Researcher: The target is a HEPN domain-containing protein from Methanobacteriaceae, or possibly one domain of it.

Its sequence: MEALNVGRENLTSSKLLFEKDQYRDSITMSYFAMHSSAMALFHDYDGFIKSHDGVLRLLSKCVKNGKFSRKSYGYLYDARGLRNKASYDFSAVFSRELAEELISEAEEFIEEVESRV

The starting 76-residue minibinder: QPPSLSRFSPRARSIIRRARRLLRKAAEATPDGRISLRRLIRRQASRLQRLDDAAGNGSLAPVIDAIYDRLEDLAQ

Predicted complex (target, then binder):
Amino acid sequence: MEALNVGRENLTSSKLLFEKDQYRDSITMSYFAMHSSAMALFHDYDGFIKSHDGVLRLLSKCVKNGKFSRKSYGYLYDARGLRNKASYDFSAVFSRELAEELISEAEEFIEEVESRV
Amino acid sequence: QPPSLSRFSPRARSIIRRARRLLRKAAEATPDGRISLRRLIRRQASRLQRLDDAAGNGSLAPVIDAIYDRLEDLAQ
Repeated sequence: MEALNVGRENLTSSKLLFEKDQYRDSITMSYFAMHSSAMALFHDYDGFIKSHDGVLRLLSKCVKNGKFSRKSYGYLYDARGLRNKASYDFSAVFSRELAEELISEAEEFIEEVESRV
Repeated sequence: QPPSLSRFSPRARSIIRRARRLLRKAAEATPDGRISLRRLIRRQASRLQRLDDAAGNGSLAPVIDAIYDRLEDLAQ
């Protein structure tokens, strides 16, 4: 439950940054909205939370077991790549359209997590 | 053996062919170039899903699943 609350807060932050034309930061916060929300699916696994890459790995297992959609998994996977680019590629330009897409994807992602907890 | 596309509408066939071309390009792309290609490929899967939803018969589901399988293989 706390993980979903943080995810929703991060989504709110993403939308505020988007409204201020801060698309790089909006994309980063959309990623964290999804990442934080995904942790709600794995709350019962203690050794789990300490592993960083582990969220996507475990979510991939959920997809293979029919417990999470491939579409939403792809949203988080691609968002991680974009967040990494936003952090390390100082010359990259991030469009309004891309930031808007990630907000919509994060909304859909969070809704799926909420339906499965 | 690649599955026949003859049973699908011309629009569905076009989207599938585009997805397959993009997947081939993504397999050869740099990690940075792959980010954009993966997004384009997911758009094709979404387009196919909307067609399948409109048709109401699920006939495109195996093709959509195959696109996602290929995307997961690229993540390896």

How does the binder sit?

Modeller: Its second and third helices lie against a mostly helical surface. On the second, Ile35 touches the target's Gly81 and Leu82, while Arg38, Arg39, Arg42 and Arg43 meet an acidic patch formed by the target's Asp78, Glu101 and Glu105. On the third, Asp65, Asp69 and Glu72 pair with the target's Arg70. All structures and outcomes here are computed, and none has been tested experimentally. Each mutant is compared with the parent, the best design so far.

Researcher: What does Arg42→Pro do to the binder?

Modeller: It brings a large predicted loss. Arg42 lies against the target's Gly74 and Tyr75 and forms salt bridges with its Asp78 and Glu105. The mutant has no reliable placement, plausibly because proline both removes that side chain and disrupts the helix.

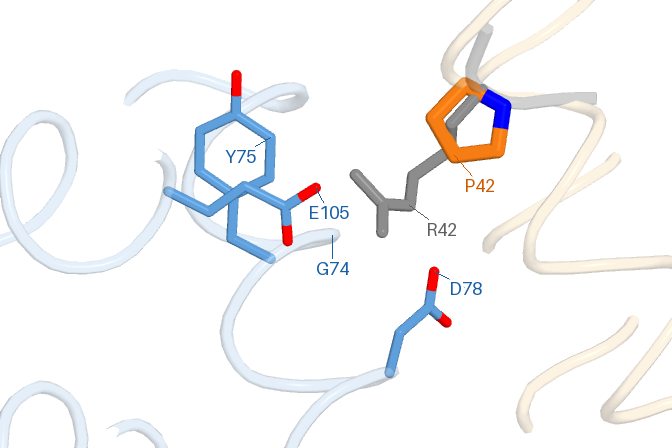
Arg42→Pro is overlaid on the parent's pose by the target's Gly74, Tyr75, Asp78 and Glu105, with the old side chain gray, the new one orange and target residues blue. In every panel, a dashed line is a polar contact in that particular model; the description keeps to bonds found in a majority of the models.

Researcher: What about Arg38→Gln, Arg42→Gln, Asp65→Ser and Glu72→Lys together?

Modeller: Predicted affinity is essentially unchanged. The old residues form salt bridges with the target's Asp78, Glu105 and Arg70, whereas none of the new ones keeps a steady contact. The binder docks differently, so this says little about what the original pose can spare.

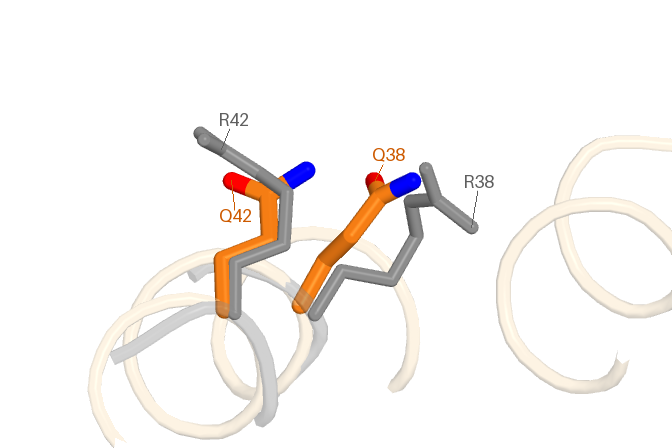
Arg42→Gln and Arg38→Gln are shown with the parent laid onto the mutant's pose.

Researcher: And Asp32→Thr, in the second helix?

Modeller: Computed binding goes down, and the pose becomes uncertain. Asp32 pairs with the target's Lys85 but also sits near its like-charged Asp89. Losing the attraction may cost more than easing the repulsion saves.

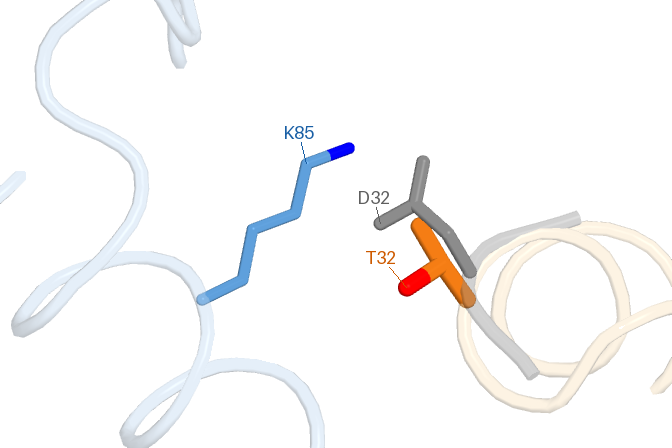
Asp32→Thr is shown beside the target's Lys85.

Researcher: How does Tyr68→Trp fare, in the third helix?

Modeller: It is a poorer predicted binder, with no dependable pose. Tyr68 rests against the target's Arg70 and Lys71, whose long side chains suit an aromatic neighbour. Tryptophan's larger ring system may fit there less well.

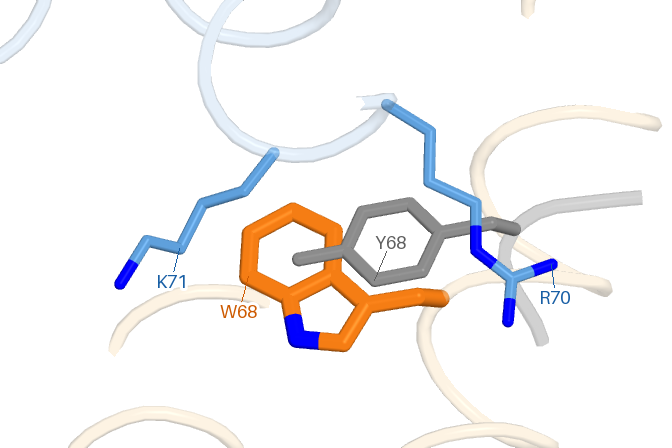
Tyr68→Trp is shown with the target's Arg70 and Lys71.

Researcher: Suppose we combine Arg39→Tyr and Arg43→Lys.

Modeller: Predicted affinity decreases sharply. Arg39 touches the target's Leu82 and Leu98 and pairs with its Glu101 and Glu105, while Arg43 also pairs with Glu101. The mutant cannot be placed reliably. A rigid ring at 39 may fit badly, but the replacements aren't separated.

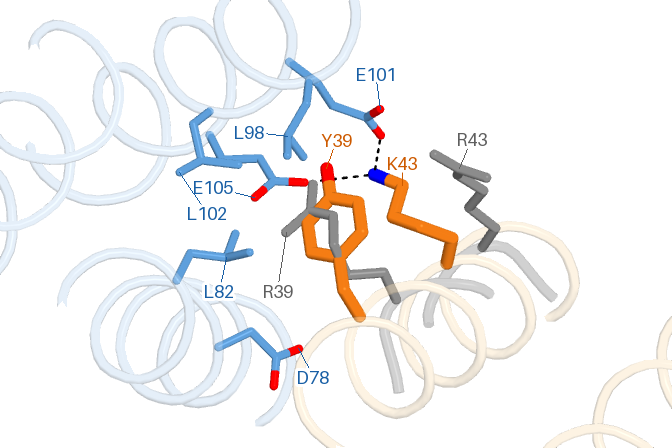
Arg39→Tyr and Arg43→Lys are shown near the target's Leu82, Leu98, Glu101 and Glu105.

Researcher: And Arg39→Met alone?

Modeller: That is a predicted gain, and it becomes the parent. Methionine gives up arginine's salt bridges and nestles against the target's Leu98 and Glu101. Elsewhere, binder Ile35 reaches the target's Asp78, although binder Asp32 and Arg42 lose their pairings with its Lys85 and Glu105. A flexible, nonpolar chain probably suits this leucine-lined spot better than a charge does.

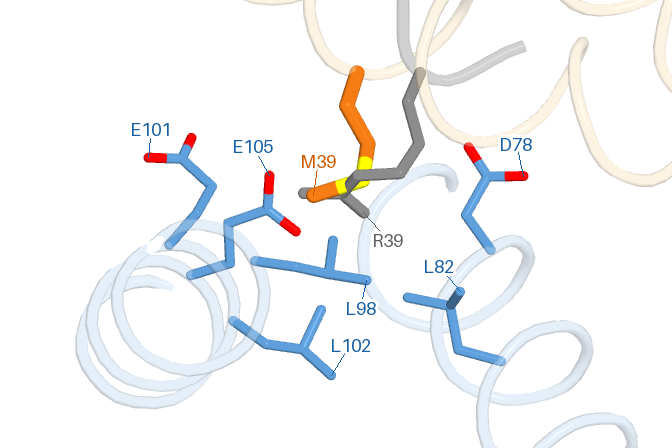
Arg39→Met is shown among the target's Leu82, Leu98, Glu101 and Leu102.

Researcher: What happens with Arg43→Lys and Ala75→Arg?

Modeller: The pair is expected to reduce affinity. Lys43 forms its salt bridge with the target's Glu100 instead of Glu101. Ala75 touches the target's Tyr77 and makes a backbone hydrogen bond to it, whereas Arg75 only grazes its Gly74. Binder Asp32 and Arg38 also lose packing, so a shifted fit may matter more than either side chain.

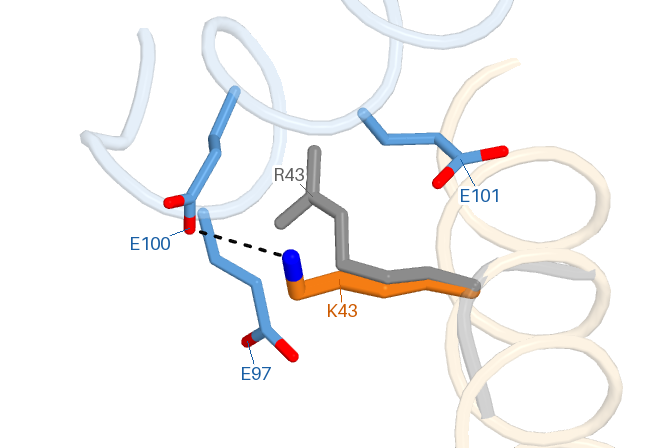
Arg43→Lys is shown by the target's Glu97, Glu100 and Glu101, with the parent laid onto the mutant's pose.

Researcher: How about Arg38→Glu, Ser46→Leu, Glu72→Lys and Ala75→Phe?

Modeller: Computed binding falls steeply, and no clear pose emerges. In the parent's arrangement, Glu38 would face the target's Asp78 and Lys72 its Arg70, turning attraction into likely repulsion. Positions 46 and 75 also gain bulk, near the target's Lys71 and Tyr77, so the blame can't be assigned.

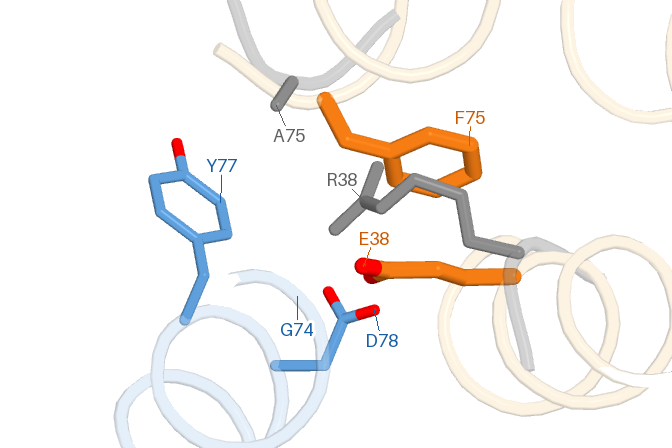
Arg38→Glu and Ala75→Phe are overlaid on the parent's pose near the target's Gly74, Tyr77 and Asp78.

Researcher: What does Ala75→Glu do?

Modeller: Predicted affinity decreases. Glutamate keeps alanine's packing and backbone hydrogen bond with the target's Tyr77, and binder Met39 even adds contacts with its Asp78 and Leu82. The contacts don't explain the loss.

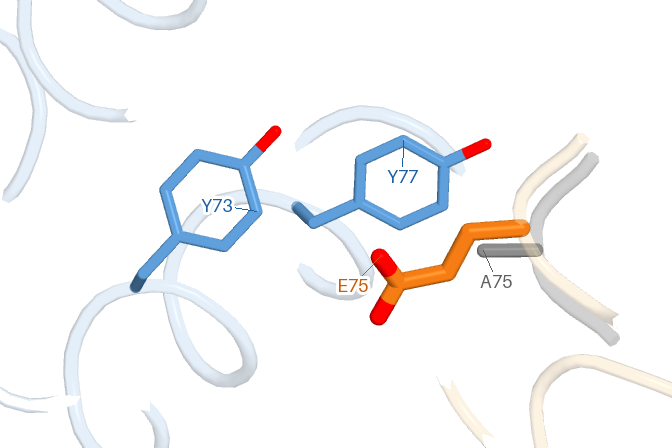
Ala75→Glu is shown beside the target's Tyr73 and Tyr77.

Researcher: And Pro2→Asp, Ser36→Leu, Asp65→Asn and Ala75→Arg?

Modeller: This mutant is a better predicted binder and takes over as parent. Leu36 reaches the target's Leu98, where serine had no lasting contact. Arg75 keeps the backbone hydrogen bond to the target's Tyr77 and lies against both that ring and Tyr73. Asn65 gives up the salt bridge to the target's Arg70, and loop residue 2 stays off the interface. Binder Asp32 and Arg42 recover their lost pairings. The added packing plausibly helps, though no replacement is isolated.

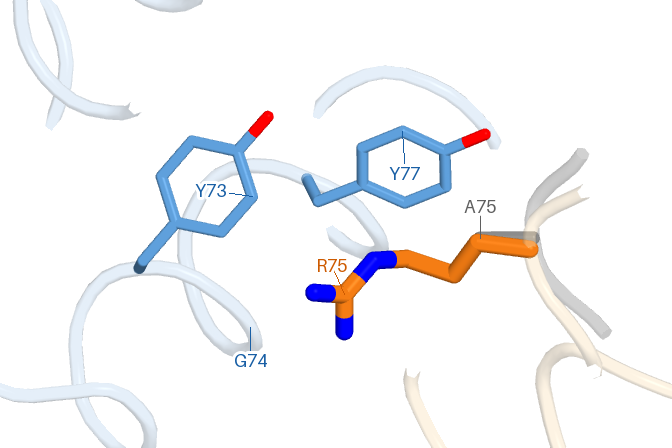
Ala75→Arg is shown with the target's Tyr73, Gly74 and Tyr77.

Researcher: What of Ile35→Glu, Met39→Phe, Asp69→Gly and Glu72→Asp?

Modeller: They give a large predicted loss, in a different pose. Glu35 lacks isoleucine's contacts with the target's Asp78, Gly81 and Leu82, and Phe39 leaves its Leu98 for Gly81, Leu82 and Lys85. Neither Gly69 nor Asp72 holds the target's Arg70. Charging a nonpolar contact while removing salt bridges probably undermines both helices.

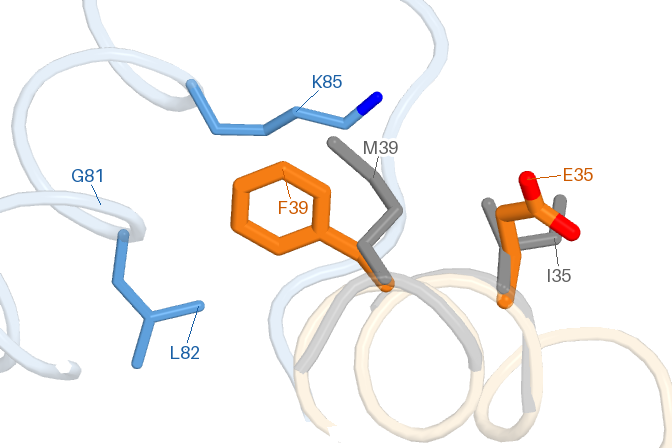
Met39→Phe and Ile35→Glu are shown by the target's Gly81, Leu82 and Lys85, with the parent laid onto the mutant's pose.

Researcher: And Arg75→Phe by itself?

Modeller: Computed binding goes down a long way, leaving the placement unresolved. Arginine's flexible chain and flat, charged tip can lie along the target's Tyr73 and Tyr77. A stiff ring close to the backbone may be unable to follow.

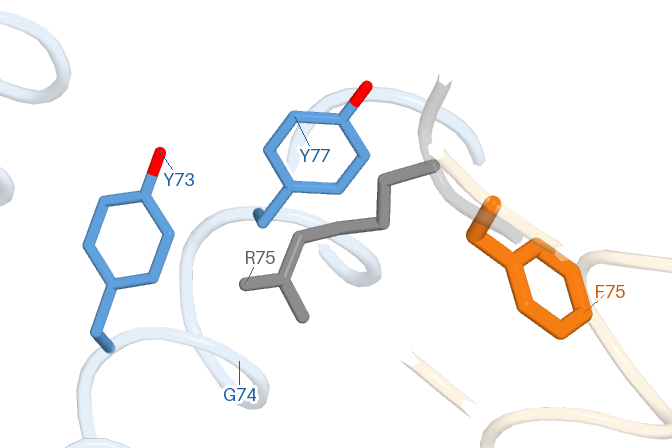
Arg75→Phe is shown near the target's Tyr73, Gly74 and Tyr77.

Researcher: What about Leu23→Val with Arg43→Lys?

Modeller: Predicted affinity increases greatly, and both are carried forward. Lys43 keeps arginine's salt bridge to the target's Glu101, and position 23, in the first helix, makes no steady target contact either way. Binder Tyr68 gains a backbone hydrogen bond to the target's Arg70. That hardly explains so large a gain, and Lys43 also appears in earlier losses, so context seems to matter.

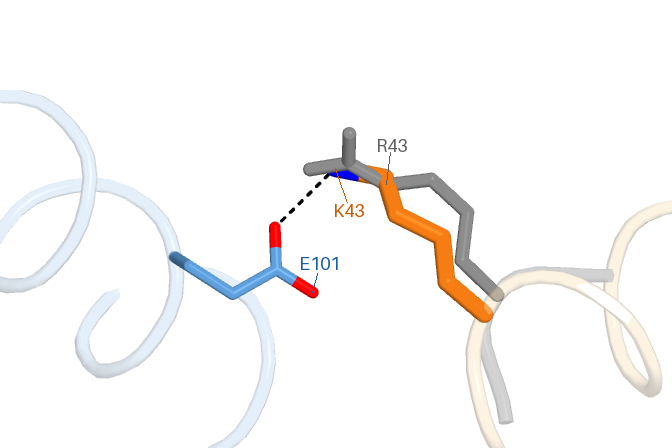
Arg43→Lys is shown beside the target's Glu101.

Researcher: Consider Ile35→Gln, Arg38→Ser, Arg42→Trp and Arg75→Gln.

Modeller: The mutant is a much poorer predicted binder, without a trustworthy pose. It removes the arginines that pair with the target's Asp78 and Glu105, puts a polar group by its Leu82 and shortens the chain against its tyrosines. Any of these could contribute.

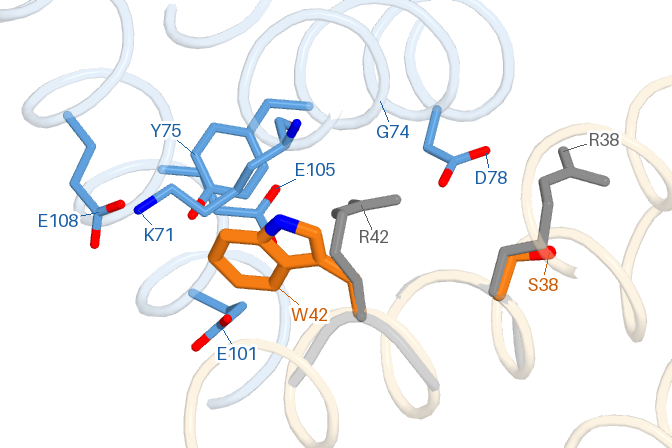
Arg42→Trp and Arg38→Ser are overlaid on the parent's pose near the target's Gly74, Tyr75, Asp78 and Glu105.

Researcher: And Asn65→Glu with Tyr68→Asp?

Modeller: They are expected to reduce affinity severely, and the docking is uncertain. Asn65 only brushes the target's Arg70, while Tyr68 lies across its Arg70 and Lys71. Acids might seem suited to those basic residues, but perhaps cannot substitute for the ring's packing.

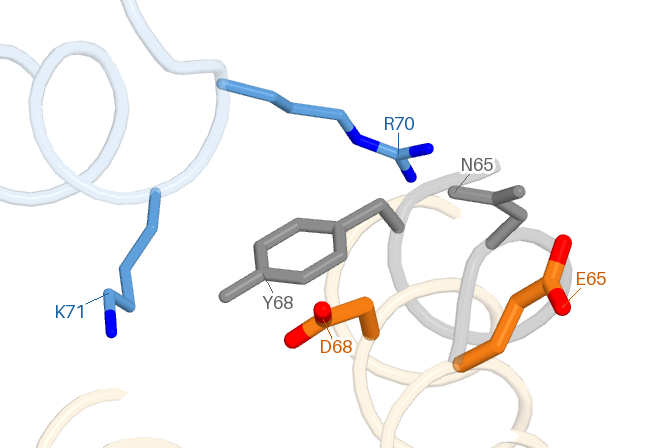
Tyr68→Asp and Asn65→Glu are shown with the target's Arg70 and Lys71.

Researcher: How do Ile35→Arg, Tyr68→Gln, Glu72→Asp and Arg75→Trp fare?

Modeller: The predicted loss is large, with no settled pose. A charge replaces the isoleucine by the target's Leu82, the ring and the longer acid by its Arg70 are gone, and a bulky ring faces its Tyr77. Their separate effects are unknown.

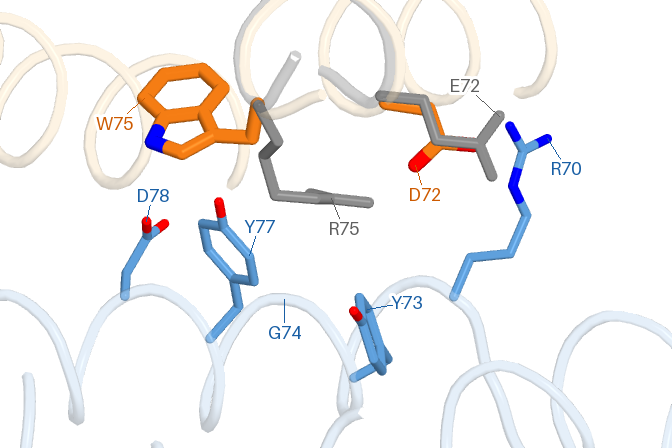
Arg75→Trp and Glu72→Asp are overlaid on the parent's pose near the target's Arg70, Tyr73 and Tyr77.

Researcher: What about Leu36→Val, Lys43→Leu, Tyr68→Phe and Arg75→Tyr?

Modeller: Computed binding drops heavily. Val36 scarcely reaches the target's Leu98, Leu43 touches its Glu101 without a salt bridge, and Phe68 keeps its Lys71 but loses Arg70. Tyr75 trades the target's Tyr73 and the backbone bond to Tyr77 for contacts with Gly74 and Asp78, including a hydrogen bond. Binder Leu40 and Ser46 gain contacts too, but these apparently don't compensate.

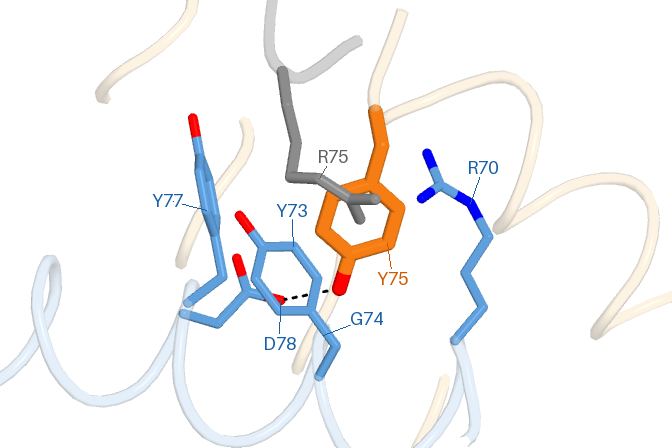
Arg75→Tyr is shown among the target's Tyr73, Gly74, Tyr77 and Asp78.

Researcher: And Ser46→Ala with Tyr68→Phe?

Modeller: Predicted affinity decreases markedly, and the mutant has no reliable placement. Each replacement removes only a hydroxyl. Ser46 just skims the target's Lys71 and Tyr75, so Tyr68, lying on its Arg70 and Lys71, is the likelier cause, though this pair can't establish that.

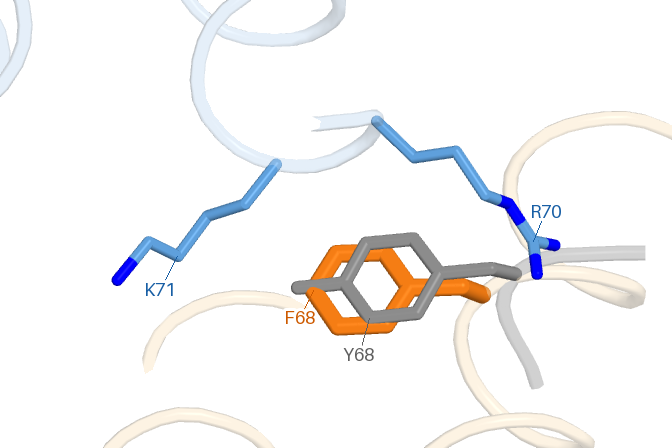
Tyr68→Phe is shown beside the target's Arg70 and Lys71.

Researcher: What do Arg13→Gln, Ile16→Ala, Ser46→Thr and Asp73→Glu do?

Modeller: They are expected to enhance affinity and are kept. Binder positions 13 and 16, in the first helix, and 73, in the third, have no steady target contact before or after. Thr46 lightly touches the target's Lys71, much as serine does. The contacts leave this gain unexplained.

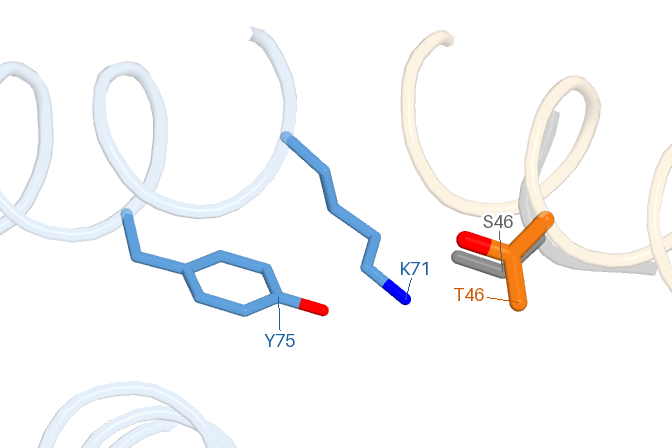
Ser46→Thr is shown near the target's Lys71 and Tyr75.

Researcher: Which design is best overall?

Modeller: That last mutant. It is a far better predicted binder than the start, with a confidently modelled interface.

Its sequence: QDPSLSRFSPRAQSIARRARRLVRKAAEATPDGRILLRMLIRKQATRLQRLDDAAGNGSLAPVINAIYDRLEELRQ

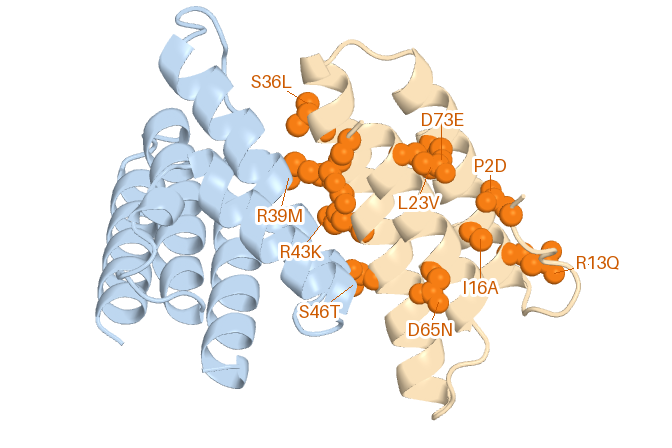
The final complex shows the target in pale blue and the binder in pale orange, with side chains that differ from the start as orange spheres.

Researcher: So what does this target want from a binder?

Modeller: The predictions favor nonpolar side chains at binder positions 35, 36 and 39, here isoleucine, leucine and methionine, covering the target's Gly81, Leu82, Leu98 and Leu102. Around them they favor complementary charges: binder Arg38, Arg42 and Lys43 for the target's Asp78, Glu105 and Glu101, and binder Asp32 for its Lys85. On the third helix, they favor Tyr68 against the target's Arg70 and Lys71, acids at 69 and 72 for that same arginine, and Arg75 along the target's Tyr73 and Tyr77.

Single replacements argue against proline at binder position 42, threonine at 32, tryptophan at 68, and glutamate or phenylalanine at 75. Combined replacements suggest, less firmly, avoiding polar residues at 35, rings at 39, reversed charges at 38 and 72, and any departure from tyrosine at 68.